# Editing a minibinder against an Acidobacteriota anti-sigma factor antagonist

Target sequence: MIHMEKSQDGHKITITLQGKVTFENTGEIREKMKEILREEGIKELILNMGEVSFIDSSGLGLLVSIKNTMIRKDGTFSMINLTDTVKKIMKQTGLDKYFGIN

Starting binder: VSPEEVERAISRLREYRKRGDLTGEERTQVENFYVLILVAVEDGLEELLATLVRRANEMMRRID

All structures here are predicted, and every binding outcome is computed from them rather than measured.

## Phe33Tyr + Leu36Ile

Q: In binder helix 2, Phe33 rests on target Thr93, and Leu36 on Leu60, Thr93 and Leu95. Is predicted binding weaker or stronger with Phe33Tyr + Leu36Ile?

A: Weaker. Both keep their partners, Tyr33 adds a hydrogen bond to the target's Gln92 backbone, and binder Asp43 reaches Asn68. These contacts don't explain the loss.

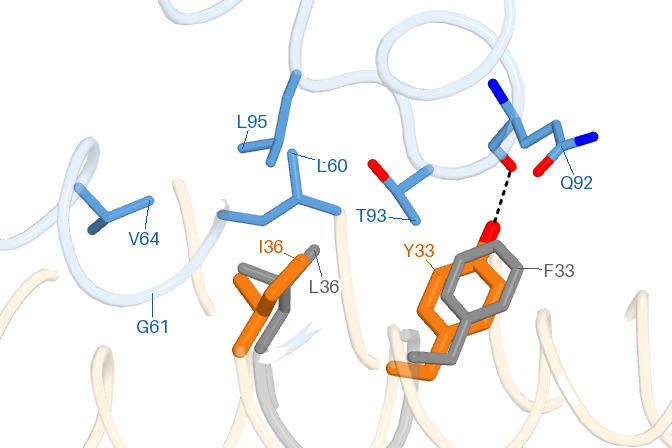
Phe33Tyr and Leu36Ile near target Leu60, Gln92, Thr93 and Leu95, with old side chains gray, new ones orange and target residues blue. These views use one predicted model apiece and draw its polar contacts as dashes; the text follows the consensus of the predictions, so the two can differ.

## Val39Ile + Leu48Glu

Q: Binder Val39 (helix 2) and Leu48 (helix 3) share target Val64, and Leu48 also meets Leu95 and Tyr98. Does Val39Ile + Leu48Glu affect predicted binding?

A: It seems to: binding weakens sharply, and the binder cannot be placed reliably. A charge in this hydrophobic patch is the likelier cause, though the pair leaves that open.

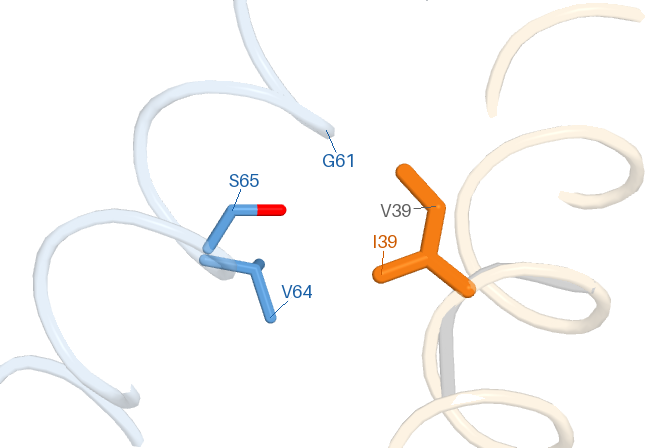
Val39Ile, laid onto the earlier design's pose, near target Gly61, Val64 and Ser65.

## Phe33Tyr

Q: With only Phe33Tyr, at the contact with target Thr93, would the mutant be expected to bind better or worse than the best design so far?

A: Worse. Tyr33 again keeps Thr93 and bonds to the Gln92 backbone. Perhaps that bond fails to repay the cost of taking the hydroxyl out of water.

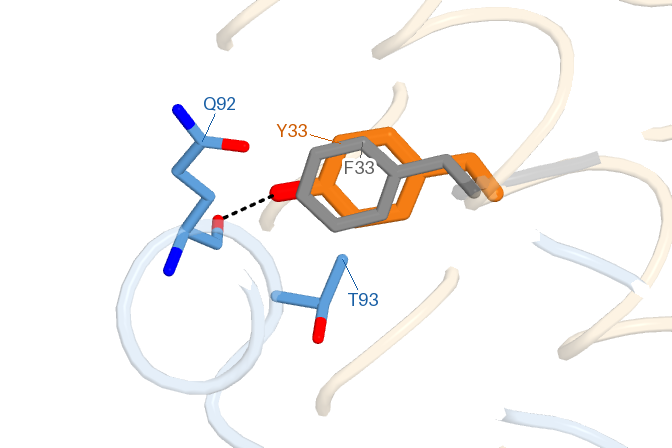
Phe33Tyr beside target Gln92 and Thr93.

## Gln29Leu + Asn32Ser

Q: In helix 2, Gln29 lies against target Gln92, while Asn32 touches Ser57 and Leu60 and hydrogen-bonds to the Ser57 backbone. Where does Gln29Leu + Asn32Ser stand in predicted binding?

A: Ahead of the starting binder, so both edits carry forward. Leu29 adds target Ile89, Ser32 only grazes the surface, and binder Glu25 gains a salt bridge to Lys88. Hydrophobic contact and a closer fit may outweigh the lost hydrogen bond, but neither edit can be credited alone.

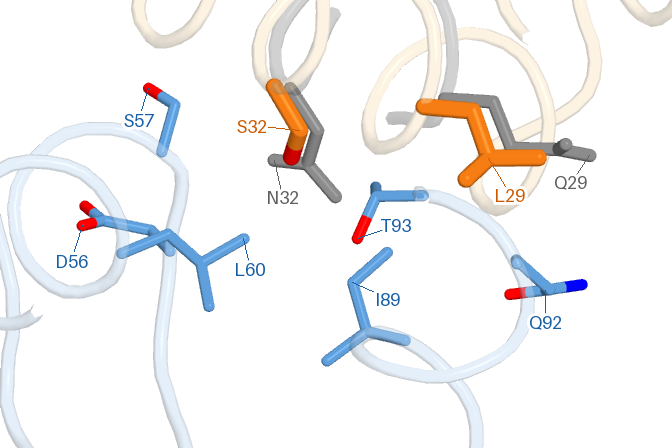
Gln29Leu and Asn32Ser near target Ser57, Leu60, Ile89 and Gln92.

## Leu29Tyr

Q: Binder Leu29 now sits against target Ile89 and Gln92. Is Leu29Tyr a predicted gain in affinity?

A: No, it reduces affinity. Tyrosine has the same partners, so the cause is unclear; its flat ring may fit less well.

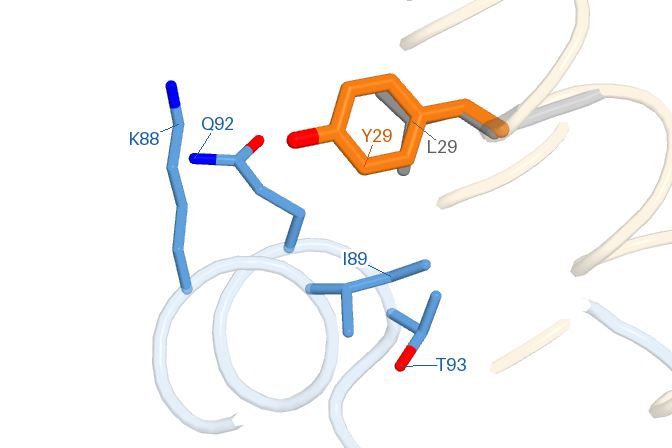
Leu29Tyr beside target Ile89 and Gln92.

## Glu25Val + Thr51Val

Q: Glu25 (helix 2) forms a salt bridge with target Lys88 and a hydrogen bond with Gln92. Thr51 (helix 3) brushes Thr93 and Gly94. Is modelled binding weaker or stronger with Glu25Val + Thr51Val?

A: Much weaker. Neither valine holds a lasting contact, and binder Leu29 loses Ile89. Removing the salt bridge plausibly contributes, though Val51 may too.

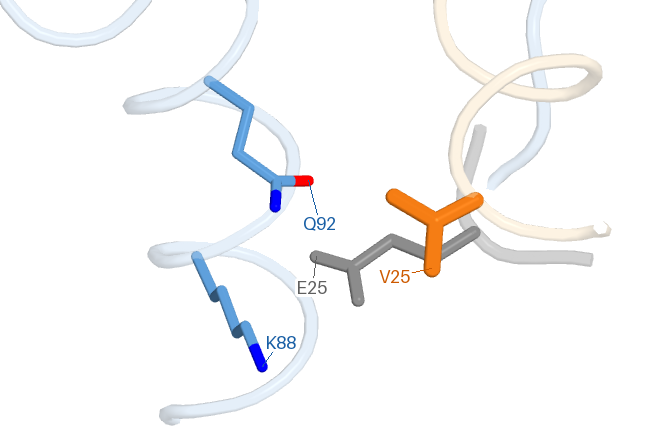
Glu25Val near target Lys88 and Gln92.

## Thr28Trp

Q: Thr28, in helix 2, just grazes target Ile89. Does Thr28Trp affect predicted binding?

A: It seems to: binding weakens greatly. Tryptophan does reach target Leu60 and Ile89, but its bulk may keep the helix from seating well.

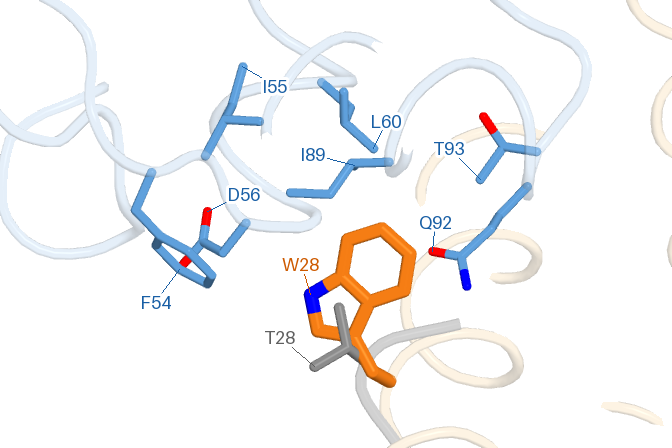
Thr28Trp near target Leu60 and Ile89.

## Leu48Gln

Q: Binder Leu48 covers target Val64, Leu95 and Tyr98. Would the Leu48Gln mutant be expected to bind better or worse than the best design so far?

A: Far worse, with no dependable bound arrangement. Even an uncharged polar group appears unsuited to this greasy patch.

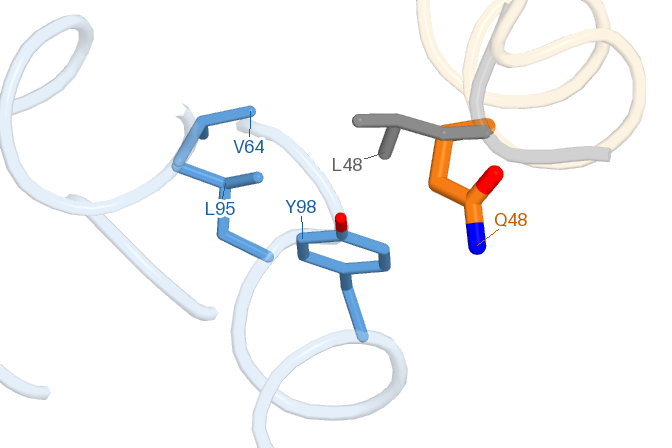
Leu48Gln near target Val64, Leu95 and Tyr98.

## Val39Ile

Q: Binder Val39 leans on target Val64. Where does Val39Ile alone stand in predicted binding?

A: About level with the best design so far, and it is not kept. Ile39 meets target Gly61 instead, binder Ser32 settles on Ser57, and Leu48 loses Val64, changes that may cancel out. This points to Leu48Glu as the damaging half of the earlier pair.

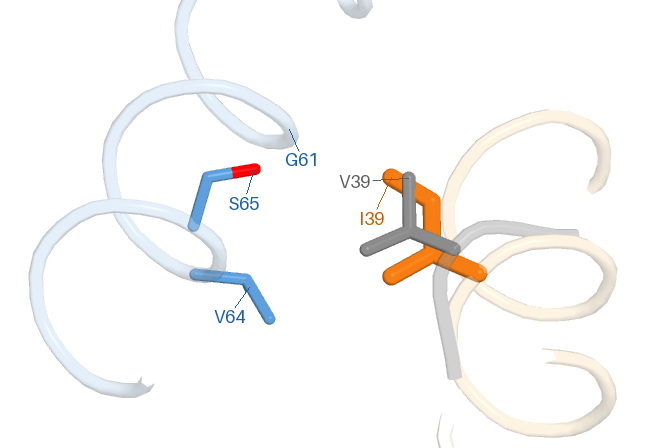
Val39Ile beside target Gly61, Val64 and Ser65.

## Leu48Val + Thr51Leu

Q: In helix 3, Leu48 spans target Val64, Leu95 and Tyr98, while Thr51 skims Thr93 and Gly94. Does Leu48Val + Thr51Leu raise predicted affinity?

A: No, it lowers it greatly. Val48 keeps only Tyr98, and binder Val39 loses Val64, although Leu51 meets Gly94 and Leu45 meets Asn68. Valine may be too short for the patch, but Leu51 could share the blame.

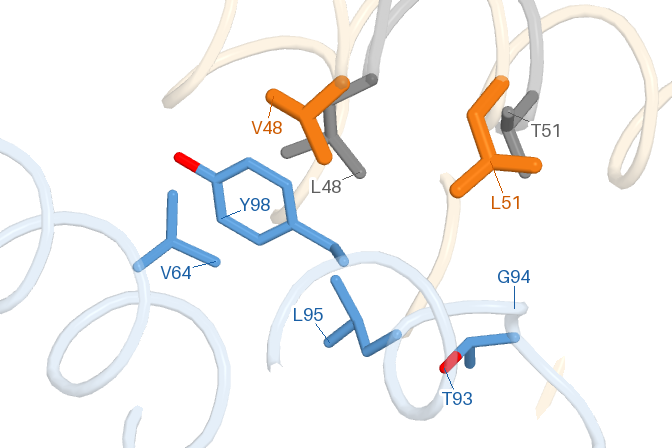
Leu48Val and Thr51Leu near target Val64, Gly94, Leu95 and Tyr98.

## Glu31His

Q: Glu31, in helix 2, makes only glancing contact with target Ser57. Is computed binding weaker or stronger with Glu31His?

A: Weaker. Histidine lies against Ser57 and hydrogen-bonds to it, so the contacts offer no explanation.

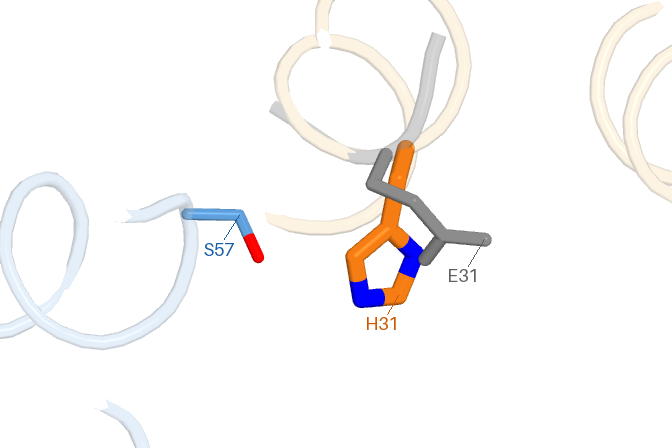
Glu31His beside target Ser57.

## Ser32Tyr + Leu45Gln

Q: Binder Ser32 lightly touches target Ser57, Leu60, Ile89 and Thr93, and Leu45, in a loop, skims Val64, Asn68 and Tyr98. Does Ser32Tyr + Leu45Gln affect predicted binding?

A: It seems to: binding weakens markedly. Tyr32 presses on serine's neighbors plus Asp56 and hydrogen-bonds to the Ile55 backbone, while Gln45 bonds to Asn68. However, binder Glu25 loses its salt bridge and Leu29 loses Ile89. The ring may wedge the helix away, though Gln45 could also matter.

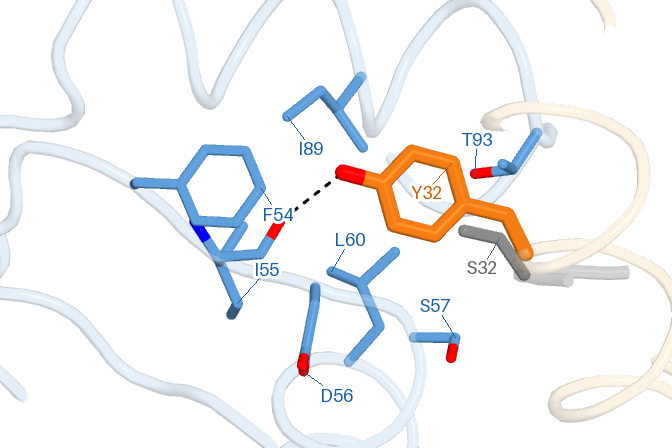
Ser32Tyr among target Ile55, Asp56, Ser57, Leu60, Ile89 and Thr93.

## Leu29Ile + Ser32Asp

Q: Binder Leu29 contacts target Ile89 and Gln92, and Ser32 sits lightly over Ser57, Leu60, Ile89 and Thr93. Would Leu29Ile + Ser32Asp be expected to bind better or worse than the best design so far?

A: Worse. Ile29 keeps only Gln92, Asp32 lies on Ser57 and Leu60, and binder Glu25 loses its salt bridge. Either the altered branching or a charge beside Leu60 could be responsible.

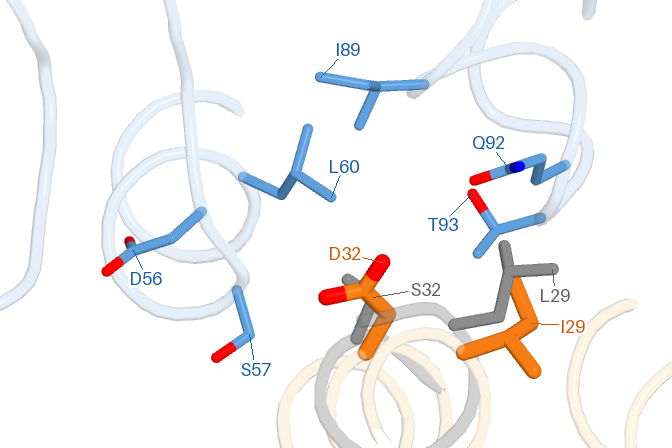
Leu29Ile and Ser32Asp near target Ser57, Leu60, Ile89 and Gln92.

## Thr51Asp

Q: Binder Thr51 sits at the fringe of target Thr93 and Gly94. Where does Thr51Asp stand in predicted binding?

A: Ahead of the best design so far, and it carries forward. Asp51 merely brushes Gly94, binder Leu29 loses Ile89, and Arg55 loses its hydrogen bond to the target's Lys91 backbone. The contacts don't account for the gain. One possibility is that aspartate eases repulsion between binder Arg55 and target Lys97.

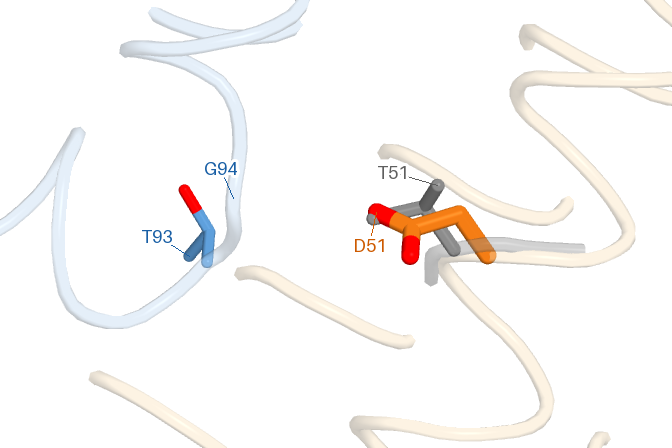
Thr51Asp near target Thr93 and Gly94.

## Leu36Phe + Leu48Ile

Q: Binder Leu36 covers target Leu60, Thr93 and Leu95, and Leu48 now rests on Tyr98. Is Leu36Phe + Leu48Ile a predicted gain in affinity?

A: No, affinity drops steeply, and the binder's placement becomes uncertain. Both residues stay hydrophobic, suggesting that shape matters at one or both sites.

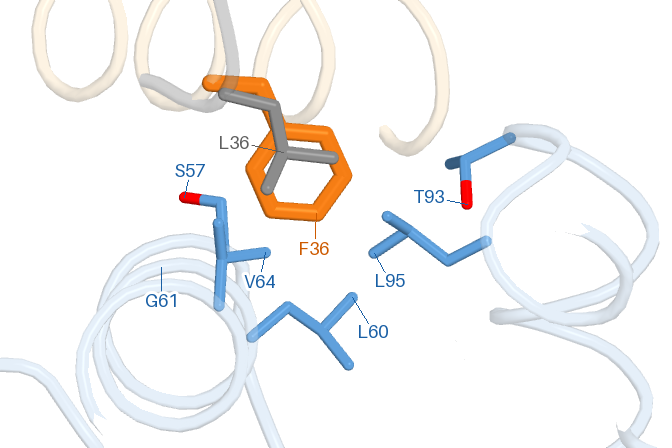
Leu36Phe near target Leu60, Val64, Thr93 and Leu95.

## Leu48Met

Q: Binder Leu48 lies against target Tyr98. Is predicted binding weaker or stronger with Leu48Met?

A: Weaker, even though methionine also reaches Val64 and Leu95, binder Leu29 regains Ile89, and Arg55 meets Thr93. Ordering its flexible chain may cost more than these contacts return.

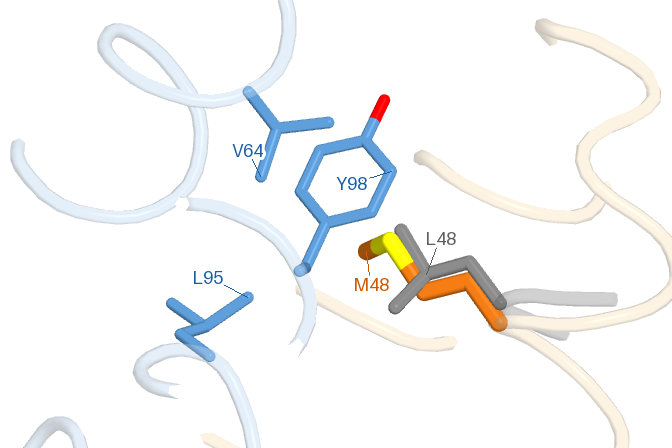
Leu48Met near target Val64, Leu95 and Tyr98.

## Asp43Leu

Q: Asp43, in helix 2, rests on target Asn68. Does Asp43Leu affect predicted binding?

A: It seems to: binding improves, and the edit carries forward. Leucine keeps the same partner. It may help by sparing the cost of partly burying a charge, and it generally suits a helix better than aspartate.

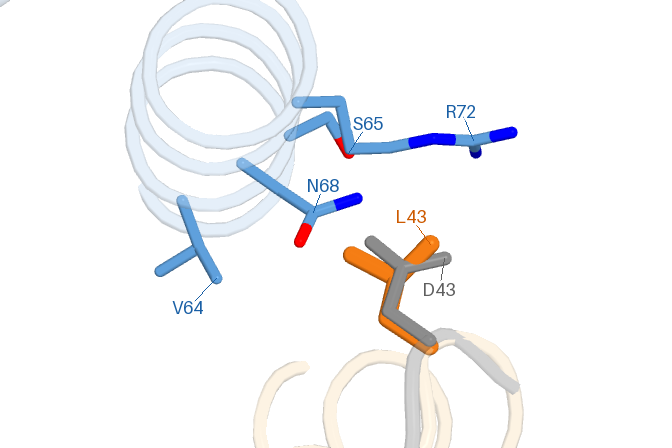
Asp43Leu near target Val64, Ser65, Asn68 and Arg72.

## Leu29Glu

Q: Binder Leu29 now touches target Gln92. Would the Leu29Glu mutant be expected to bind better or worse than the best design so far?

A: Worse. Glutamate still meets Gln92, but its charge probably suits the neighborhood of Ile89 less well.

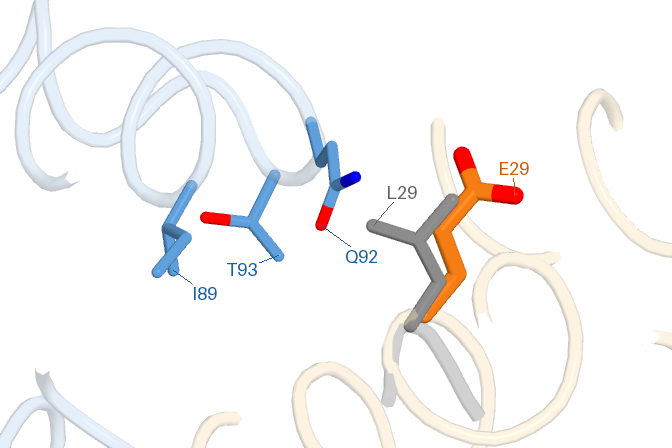
Leu29Glu near target Ile89, Gln92 and Thr93.

## What this target wants from a binder

The overall best design carries Gln29Leu + Asn32Ser + Asp43Leu + Thr51Asp. It is predicted to bind far better than the starting binder, with a confidently modelled interface.

Final binder: VSPEEVERAISRLREYRKRGDLTGEERTLVESFYVLILVAVELGLEELLADLVRRANEMMRRID

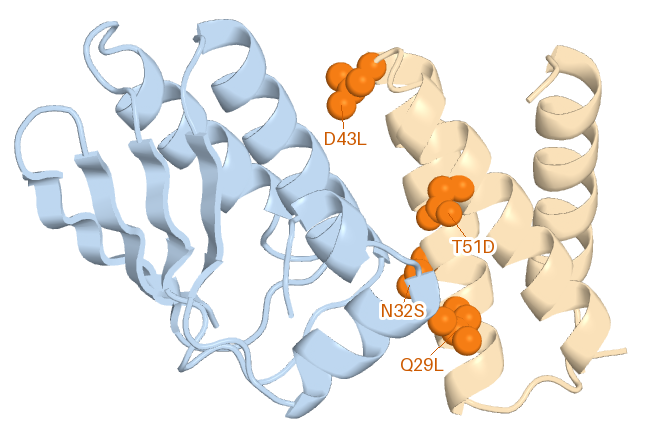
The final complex, with the target pale blue, the binder pale orange and side chains that differ from the start as orange spheres.

The predictions favor a closely fitted hydrophobic center. Binder Leu36 covers target Leu60, Thr93 and Leu95, Val39 and Leu48 share Val64, and Leu48 also meets Tyr98. Position 39 tolerates isoleucine, but no mutant replacing Leu36 or Leu48 holds its ground, though Leu36 is only changed alongside other edits. Phe33 on Thr93 and Val35 on Ser57 extend this surface.

Around it, they favor leucine at binder position 29 against target Gln92 and at 43 against Asn68, with aspartate at 51 near Gly94. Glu25 paired with target Lys88 and a small serine at 32 also look useful, although neither is tested alone. Binder Arg55 lies on Gly94, still close to the like charge of Lys97.

They disfavor polar groups at binder position 48, tryptophan at 28, tyrosine at 29 or 33, glutamate at 29 and histidine at 31. Extra contacts and hydrogen bonds often accompany weaker predicted binding here, so a side chain's fit appears to matter more than how much of the target it touches.